Minibinder variants against UbiE

The target was the ubiquinone biosynthesis methyltransferase UbiE from Actinomycetes, or possibly one domain of it.

Target sequence: MSETNEKAAQDPEVVLGELWQRNYDPTTRQIIEELPIRPHWRCLDVGAGLGSMSYWMAERVPQGSVLAVDTETRHLSGRGFSNLTVRQLDVTEADFEEESFDLILLRSVLAHLGDPEKVLEKAVEWLSPGGWVVAEDFYFLPSEDGPSALNRKVVDAYTGAAAQSGMDMRLGRRLPAMLARTGLDDVETRLRPLGPGQGDRENELMRRRMELQGHPLVENGLLTAEEIAEFNAGLDDPRSRDVTTLLFSVQGRRTT

Starting binder sequence: SELRRRYKAEFNKIKDPAERLKFSMFYYRLKAYVEGTGAKLTPKEIVKKAVKEFFTAKHMFPI

In silico complex, binder last:
């Protein structure tokens, strides 16, 4: 075992990323499995992250290909798949050939872009007729009518901090219209409720996020340490339930 | 602790609340990275790295 592999496994970004992908991959896999996926499909994974969906797609298209792209690829590798290629690039500057992919996955990418509609339009051009786009992003609910004052406060602190990093915390709700405006057909939307009590994996991700990222919120007076502890303890209460976020998963097909 | 004092000194120099929050978020991510990976940096080195990388948007941790 190398020291580099051990350090990467303890990197907080890897820790959170692994929990993130474990929580959300099942939803993404279900959507792709419902497409008429063929073993020869050419797949593009935009914002591949730690690569879990790219590895999974590489298994599904053994006579095809997977191209995994991300601006940060230090934790992303080909992993021995002969049909998987990793490239470090910014999708807003990408210039792929037209009609060169059968499936393009944009998972938690568009919310981070200054002009997400432009990138989506380019993705449609890269798609062969009959190919599919799958886009997924989050919509954080307005908090003022939530059932828990503590959850409202914690979510507001988190979303405010995330927005300062440039993330559009509400893009998910706009995805169906965005895909339809590009001329895609067969646009379908799935929603997954998220928040405290919405599953063991969701709770684990939230707990670890507060452990690793809660201190700035306290330092800046947005939350107290006691409020964070109470929030985390509430995650273990089997009667504690709240929906604070919706995951929008939207697919569309290029017919022409 | 020495780390806390050095960090707080830089934190307190930032007057814009939004920038102050972003600096705090960056510092604690770096601190967690150093602790989680076992990188051997002194308190002075950690805070200097946080300031440099935050204000120049370069050298995103790896050490």
């Amino acid at each position: 075992m190398s020291e580099t592999n051990e350090k990467a496994a303890q990197d907080p970004e890897v820790v959170l990323g692994e929990l993130w992908q474990r929580n959300y991959d099942p939803t993404t896999r279900q959507i792709i499995e419902e497409l008429p996926i063929r073993p020869h499909w050419r797949c593009l994974d935009v914002g591949a992250g730690l690569g879990s969906m790219s590895y999974w797609m590489a298994e599904r298209v053994p006579q095809g290909s997977v191209l995994a792209v991300d601006t940060e690829t230090r934790h992303l590798s080909g992993r021995g798949f002969s049909n998987l290629t990793v490239r470090q690039l910014d999708v807003t500057e990408a210039d792929f050939e037209e009609e060169s992919f059968d499936l393009i996955l944009l998972r938690s990418v568009l919310a981070h872009l200054g002009d997400p509609e432009k990138v989506l339009e380019k993705a449609v051009e890269w798609l062969s007729p009959g190919g599919w786009v799958v886009a997924e992003d989050f919509y954080f609910l307005p908090s003022e009518d939530g059932p828990s004052a503590l959850n409202r406060k914690v979510v507001d602190a988190y979303t405010g901090a995330a927005a300062q990093s440039g993330m559009d915390m509400r893009l998910g709700r706009r995805l169906p219209a965005m895909l339809a405006r590009t001329g895609l057909d067969d646009v379908e939307t799935r929603l997954r409720p998220l928040g405290p009590g919405q599953g063991d994996r969701e709770n684990e991700l939230m707990r670890r996020r507060m452990e690793l990222q809660g201190h700035p919120l306290v330092e800046n007076g947005l939350l107290t340490a006691e409020e964070i502890a109470e929030f985390n303890a509430g995650l273990d209460d089997p009667r504690s339930r709240d929906v604070t976020t919706l995951l929008f998963s939207v697919q569309g097909r290029r017919t022409t | 602790s020495e780390l806390r004092r050095r960090y707080k000194a830089e934190f307190n120099k930032i007057k814009d609340p939004a920038e102050r929050l972003k600096f705090s978020m960056f510092y604690y991510r770096l601190k967690a990275y150093v602790e989680g990976t076992g990188a051997k940096l002194t308190p002075k080195e950690i805070v200097k790295k946080a300031v440099k990388e935050f204000f120049t948007a370069k050298h995103m941790f790896p050490i």

All structures were computer models, and every effect on binding was predicted from them rather than measured.

Incorporating L21S into the starting binder was predicted to reduce affinity sharply. Leu21, in the binder's second helix, had nestled among target residues Ala161, Pro216, Asn220 and Leu222. With serine, the binder could not be placed reliably, probably because a small polar side chain could not fill this largely nonpolar site. The starting design remained the current lead.

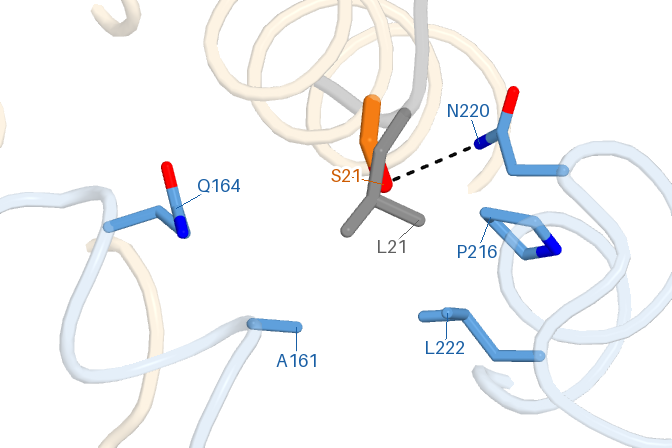
L21S near target Ala161, Pro216, Asn220 and Leu222, with the old side chain in gray, the new one in orange and target residues in blue. In every panel, a dashed line is a polar contact in that particular model; the description keeps to bonds found in a majority of the models.

The M25F mutant was expected to be better able to bind the target. One helical turn from Leu21, the binder's Met25 had rested against target Ala161 and Pro216. Phenylalanine kept both and reached target Leu217, suggesting that the ring covered the hydrophobic patch more fully. Binder Ile63 also picked up target Met167. This mutant became the current lead.

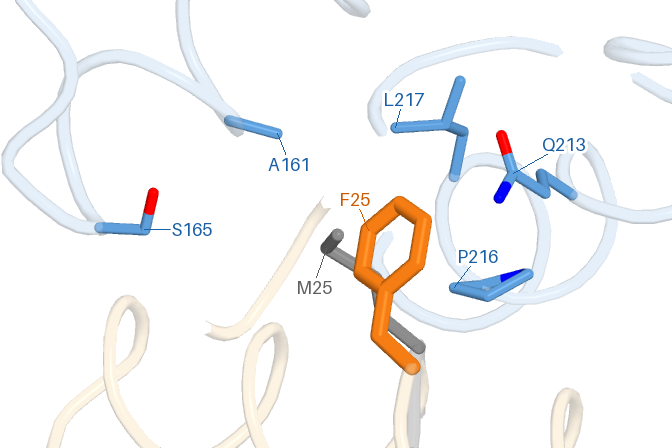
M25F with target Ala161, Pro216 and Leu217.

R4N underperformed the current lead in predicted binding. Arg4, in the binder's first helix, had formed a salt bridge with target Glu219, whereas the shorter, uncharged asparagine made no lasting contact. The lost charge pair was a likely cause, although binder Ile63 also left target Met167. Arginine was kept.

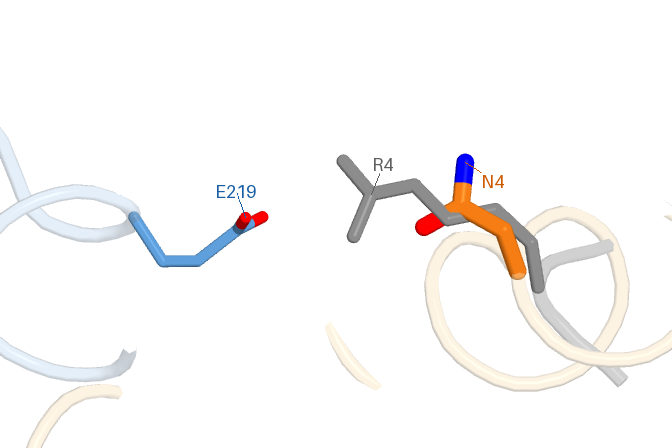
R4N beside target Glu219.

A18N yielded a binder modelled as equivalent to the current lead. In the second helix, Ala18 had only grazed target Gln164. Asparagine lay against that residue and hydrogen-bonded to it, and a backbone hydrogen bond appeared between binder Gly36 and target Gln10. These bonds may have done little more than replace bonds to water. The mutation was not carried forward.

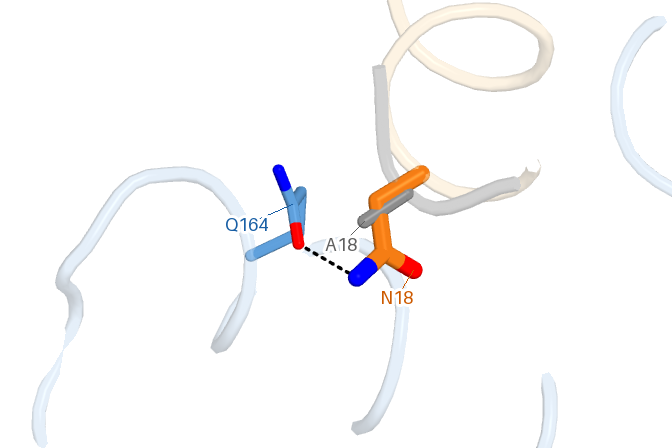
A18N beside target Gln164.

Introducing Y7F was predicted to boost affinity. This first-helix residue leaned on target Glu219 both with and without its hydroxyl group, while binder Met60 gained a contact with target Ala161. The local contacts did not explain the improvement. The mutant, carrying Y7F and M25F, became the current lead.

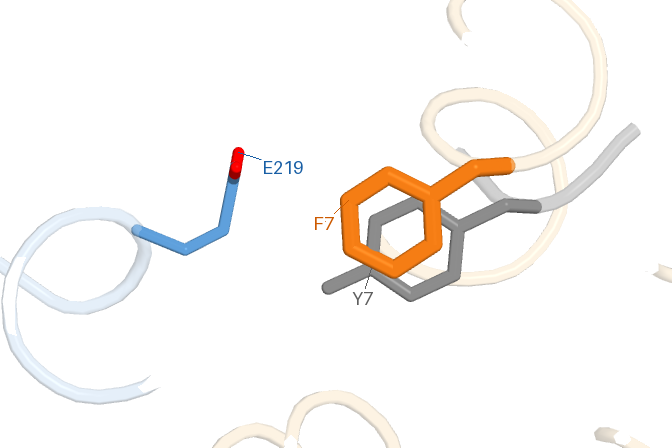
Y7F next to target Glu219.

The F7H mutation was expected to leave the binder less able to bind. Histidine stayed against target Glu219 and added a hydrogen bond to it, as did binder Ser24. However, binder Arg4 lost its salt bridge to that glutamate and binder Tyr28 lost its hydrogen bond to it. The new bonds seemed a poor trade for the old ones, and Phe7 stayed.

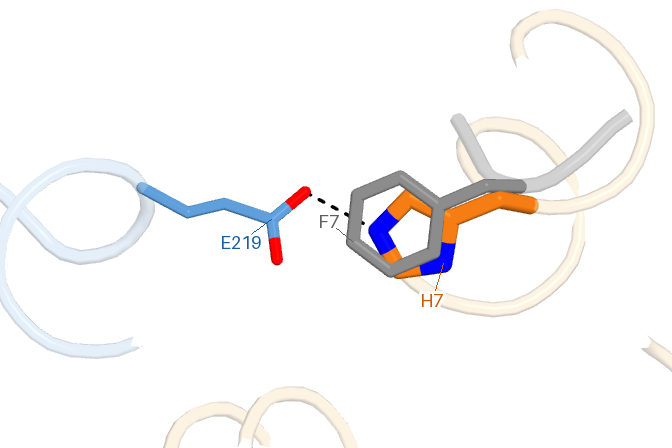
F7H next to target Glu219.

L21A fell far short of the current lead in computed binding. Binder Leu21 had touched target Ala161, Pro216, Asn220 and Leu222, with a backbone hydrogen bond to Asn220, and the alanine mutant had no dependable bound arrangement. Since alanine is nonpolar and fared as serine had, lost bulk appeared sufficient to disrupt the site. Leucine was retained.

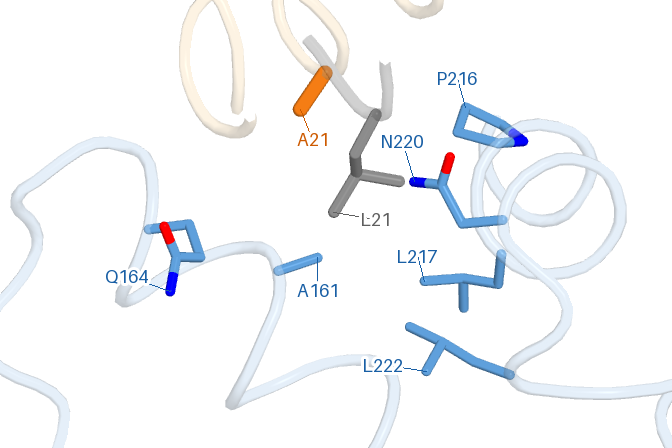
L21A among target Ala161, Pro216, Asn220 and Leu222.

G36N gave a binder whose predicted affinity was about that of the current lead. Late in the second helix, asparagine made fuller contact with target Gln10 than glycine had, but neighbouring binder Thr37 lost touch with target Asp11. The changes may have offset each other, and the mutation was set aside.

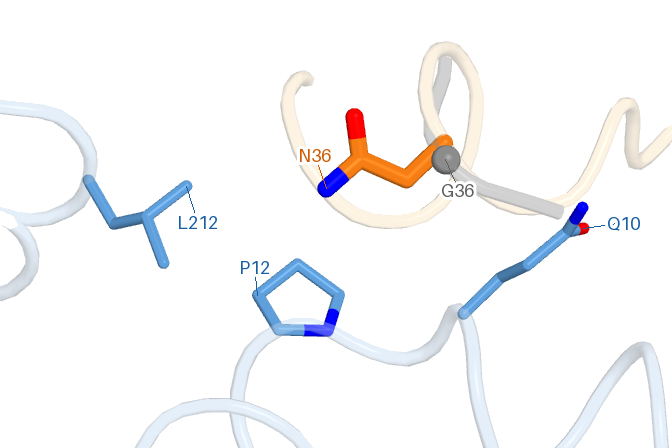
G36N with target Gln10, Pro12 and Leu212.

Incorporating the reversion F25M was predicted to reduce affinity greatly. Methionine still met target Ala161 and Pro216 but no longer reached Leu217. The binder also shifted, separating its Thr37 from target Gln10 and Asp11 and its Met60 from target Ala161. The ring thus seemed to help seat the whole binder, and Phe25 was kept.

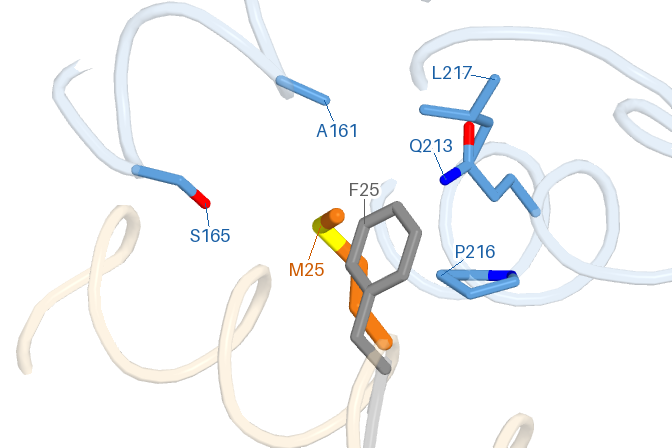
F25M with target Ala161, Pro216 and Leu217.

The double mutant F61P and P62R was expected to be better able to bind. In the binder's C-terminal loop, Phe61 had lain against target Tyr158, Ala161 and Ala162, whereas proline only brushed target Ser165. Binder Pro62 had lacked a stable partner, and arginine just reached target His112. Elsewhere, binder His59 gained target Ser165, binder Ile63 gained target Ala161, and binder Thr37 lost target Gln10. The loop may have settled more favorably as a whole, but neither mutation could be credited alone. Both entered the current lead.

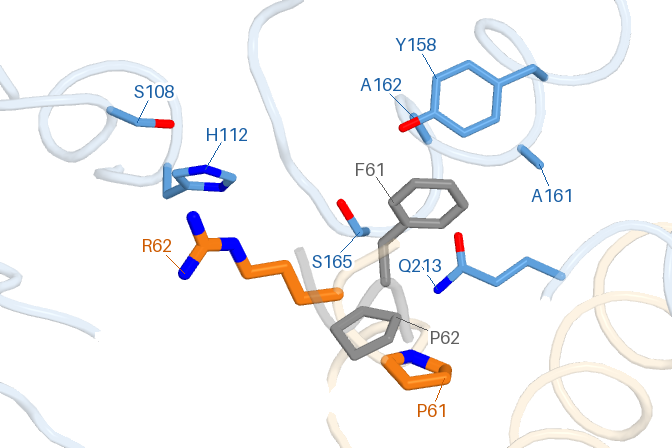
F61P and P62R with target His112, Tyr158, Ala161, Ala162 and Ser165.

L21N underperformed the current lead by a wide margin in the predictions. Leucine's contacts with target Ala161, Pro216, Asn220 and Leu222 gave way to a complex that could not be modelled with confidence. Asparagine is closer to leucine in size than serine or alanine, so the site probably needed hydrophobic character as well as bulk. The mutation was dropped.

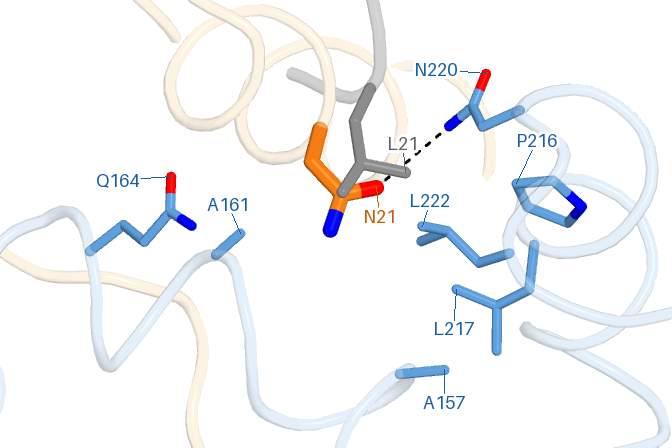
L21N among target Ala161, Pro216, Asn220 and Leu222.

Y28A yielded a binder predicted to be looser. From the second helix, Tyr28 had covered target His215, Pro216 and Glu219 and hydrogen-bonded to the glutamate, while alanine retained only Pro216. Binder Tyr33 gained target Pro12 and binder Arg62 hydrogen-bonded to target His112, apparently without making up the loss. Tyr28 stayed.

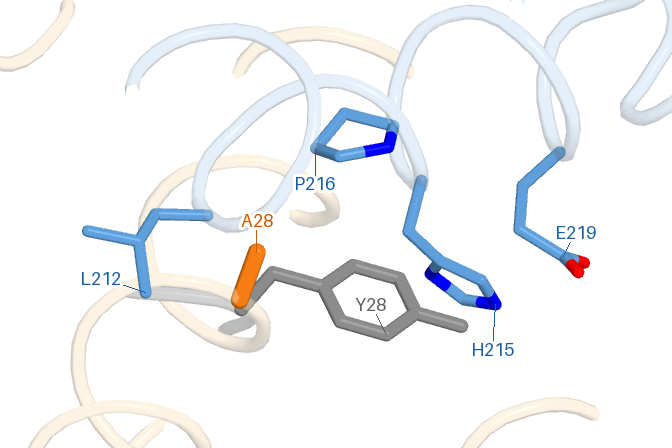
Y28A with target His215, Pro216 and Glu219.

Introducing M60P was predicted to leave affinity essentially unaltered. Met60 in the binder's loop had touched target Ala161, Gln164 and Ser165. Proline kept only Ser165, which binder His59 lost. Possibly in compensation, binder Arg62 formed a salt bridge with target Asp70 and a hydrogen bond with target Thr71. The current lead was unchanged.

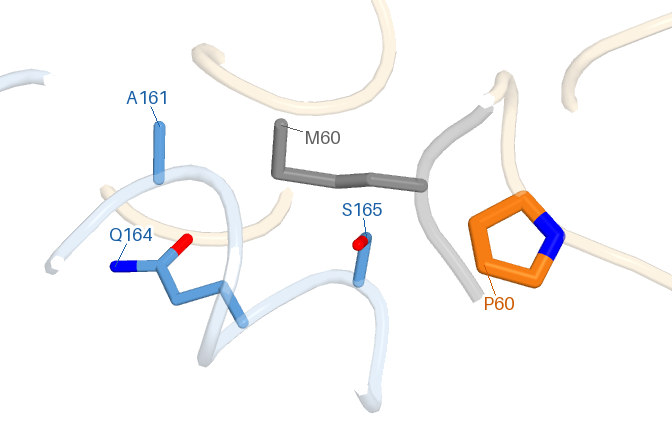
M60P with target Ala161, Gln164 and Ser165.

The mutant combining G36A and H59Y was expected to bind about as well as the current lead. Binder Gly36 had skimmed target Gln10, and alanine met target Pro12 instead. Tyrosine at position 59 exchanged target Ser165 for Thr71 and Asp90, hydrogen-bonding to the latter. Binder Lys58 and Arg62 formed salt bridges with target Asp90 and Asp70, respectively, and Arg62 added a backbone hydrogen bond with target Gln213. Against this, binder Thr37 lost target Asp11, and binder Met60 lost target Ala161 and Gln164. Gains and losses seemed to balance, and neither mutation was kept.

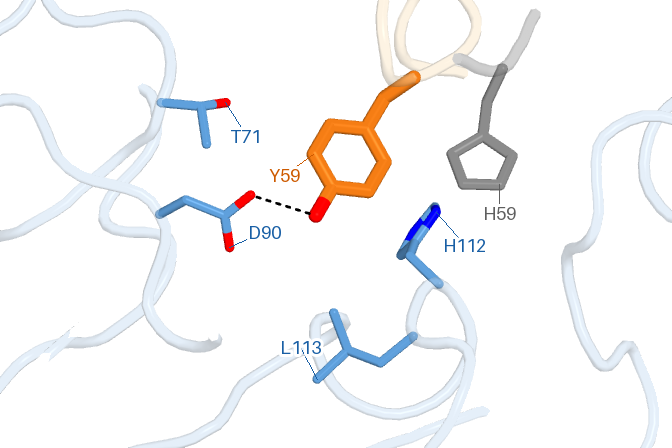
H59Y near target Thr71 and Asp90, with the old binder overlaid on the new pose.

S24D ranked far below the current lead in predicted binding. Like serine, aspartate at this second-helix position touched target Pro216 and hydrogen-bonded to target Asn220, but it put a negative charge near target Glu219. Binder Phe11 and Tyr28 both lost their hold on that glutamate, consistent with repulsion disturbing the site. Serine was retained.

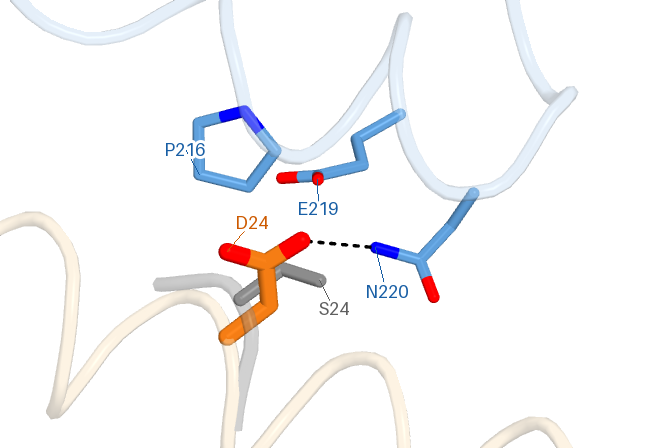
S24D with target Pro216, Glu219 and Asn220.

F25V produced a much looser binder in the models. Valine touched target Pro216 but missed Ala161 and Leu217, presumably being too short to span the patch as the ring had. Binder Leu21 also lost target Leu222, and binder His59 lost target Ser165. The mutation was discarded.

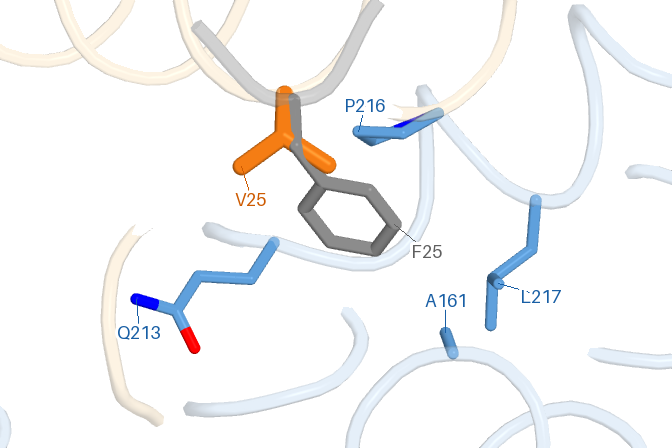
F25V with target Ala161, Pro216 and Leu217.

Incorporating F11L and F25L together was predicted to reduce affinity severely. In the binder's first helix, Phe11 had contacted target Glu219 and Asn220, and leucine kept only Glu219. Leucine at position 25, like valine, kept only target Pro216. In the loop, binder His59 lost target Ser165, and binder Met60 lost target Ala161 and Gln164. The result fitted a preference for phenylalanine at position 25, but the share due to each mutation was unknown. Neither was adopted.

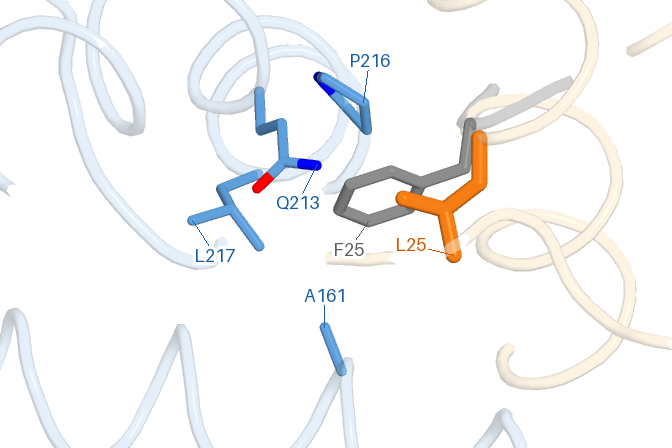
F25L with target Ala161, Pro216 and Leu217.

The I63F mutant was expected to be about as able to bind as the current lead. At the binder's C terminus, phenylalanine preserved isoleucine's contacts with target Tyr158, Ala161 and Ala162, while losing target Gln213 and a backbone hydrogen bond to Tyr158. Either hydrophobic side chain seemed adequate, and Ile63 stayed.

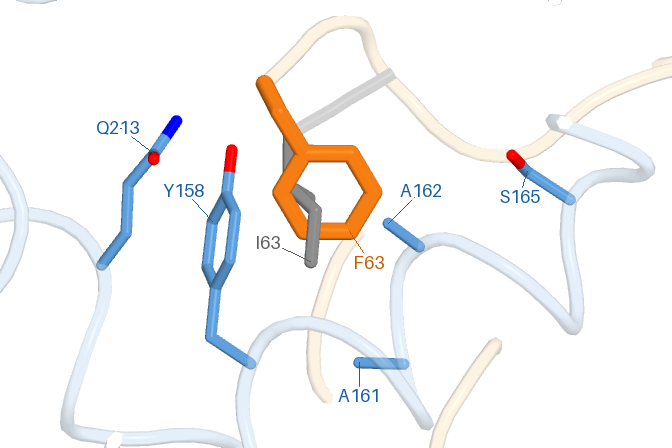
I63F with target Tyr158, Ala161, Ala162 and Gln213.

The best design overall carried Y7F, M25F, F61P and P62R. It was predicted to bind far better than the starting design, and its interface was modelled with confidence.

Final binder sequence: SELRRRFKAEFNKIKDPAERLKFSFFYYRLKAYVEGTGAKLTPKEIVKKAVKEFFTAKHMPRI

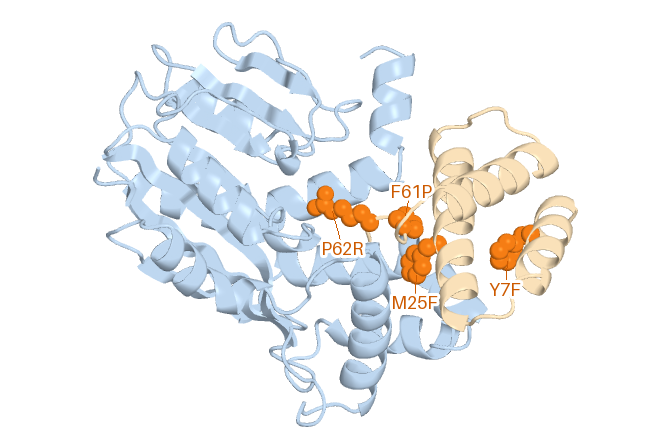
The final complex, with the target in pale blue, the binder in pale orange and side chains that differ from the start as orange spheres.

The predictions chiefly favored large hydrophobic side chains over the target patch formed by Ala161, Pro216, Leu217 and Leu222. Binder position 21 did best with leucine, and small or polar replacements were very costly. Position 25 did best with phenylalanine, the only residue tried there that reached target Leu217.

Around target Glu219 and Asn220, the favored binder had a positive charge at Arg4, phenylalanine over tyrosine or histidine at position 7, a small neutral Ser24, and a hydrogen-bonding ring at Tyr28. Binder Lys8 and Phe11 also contacted this site, though neither was changed alone. A negative charge at binder position 24 was something to avoid, as were new hydrogen bonds to target Glu219 that came at the expense of existing partners. Binder positions 18, 36, 59, 60 and 63 tolerated the mutations tried without predicted benefit, while the loop was favored with Pro61 and Arg62 as a pair.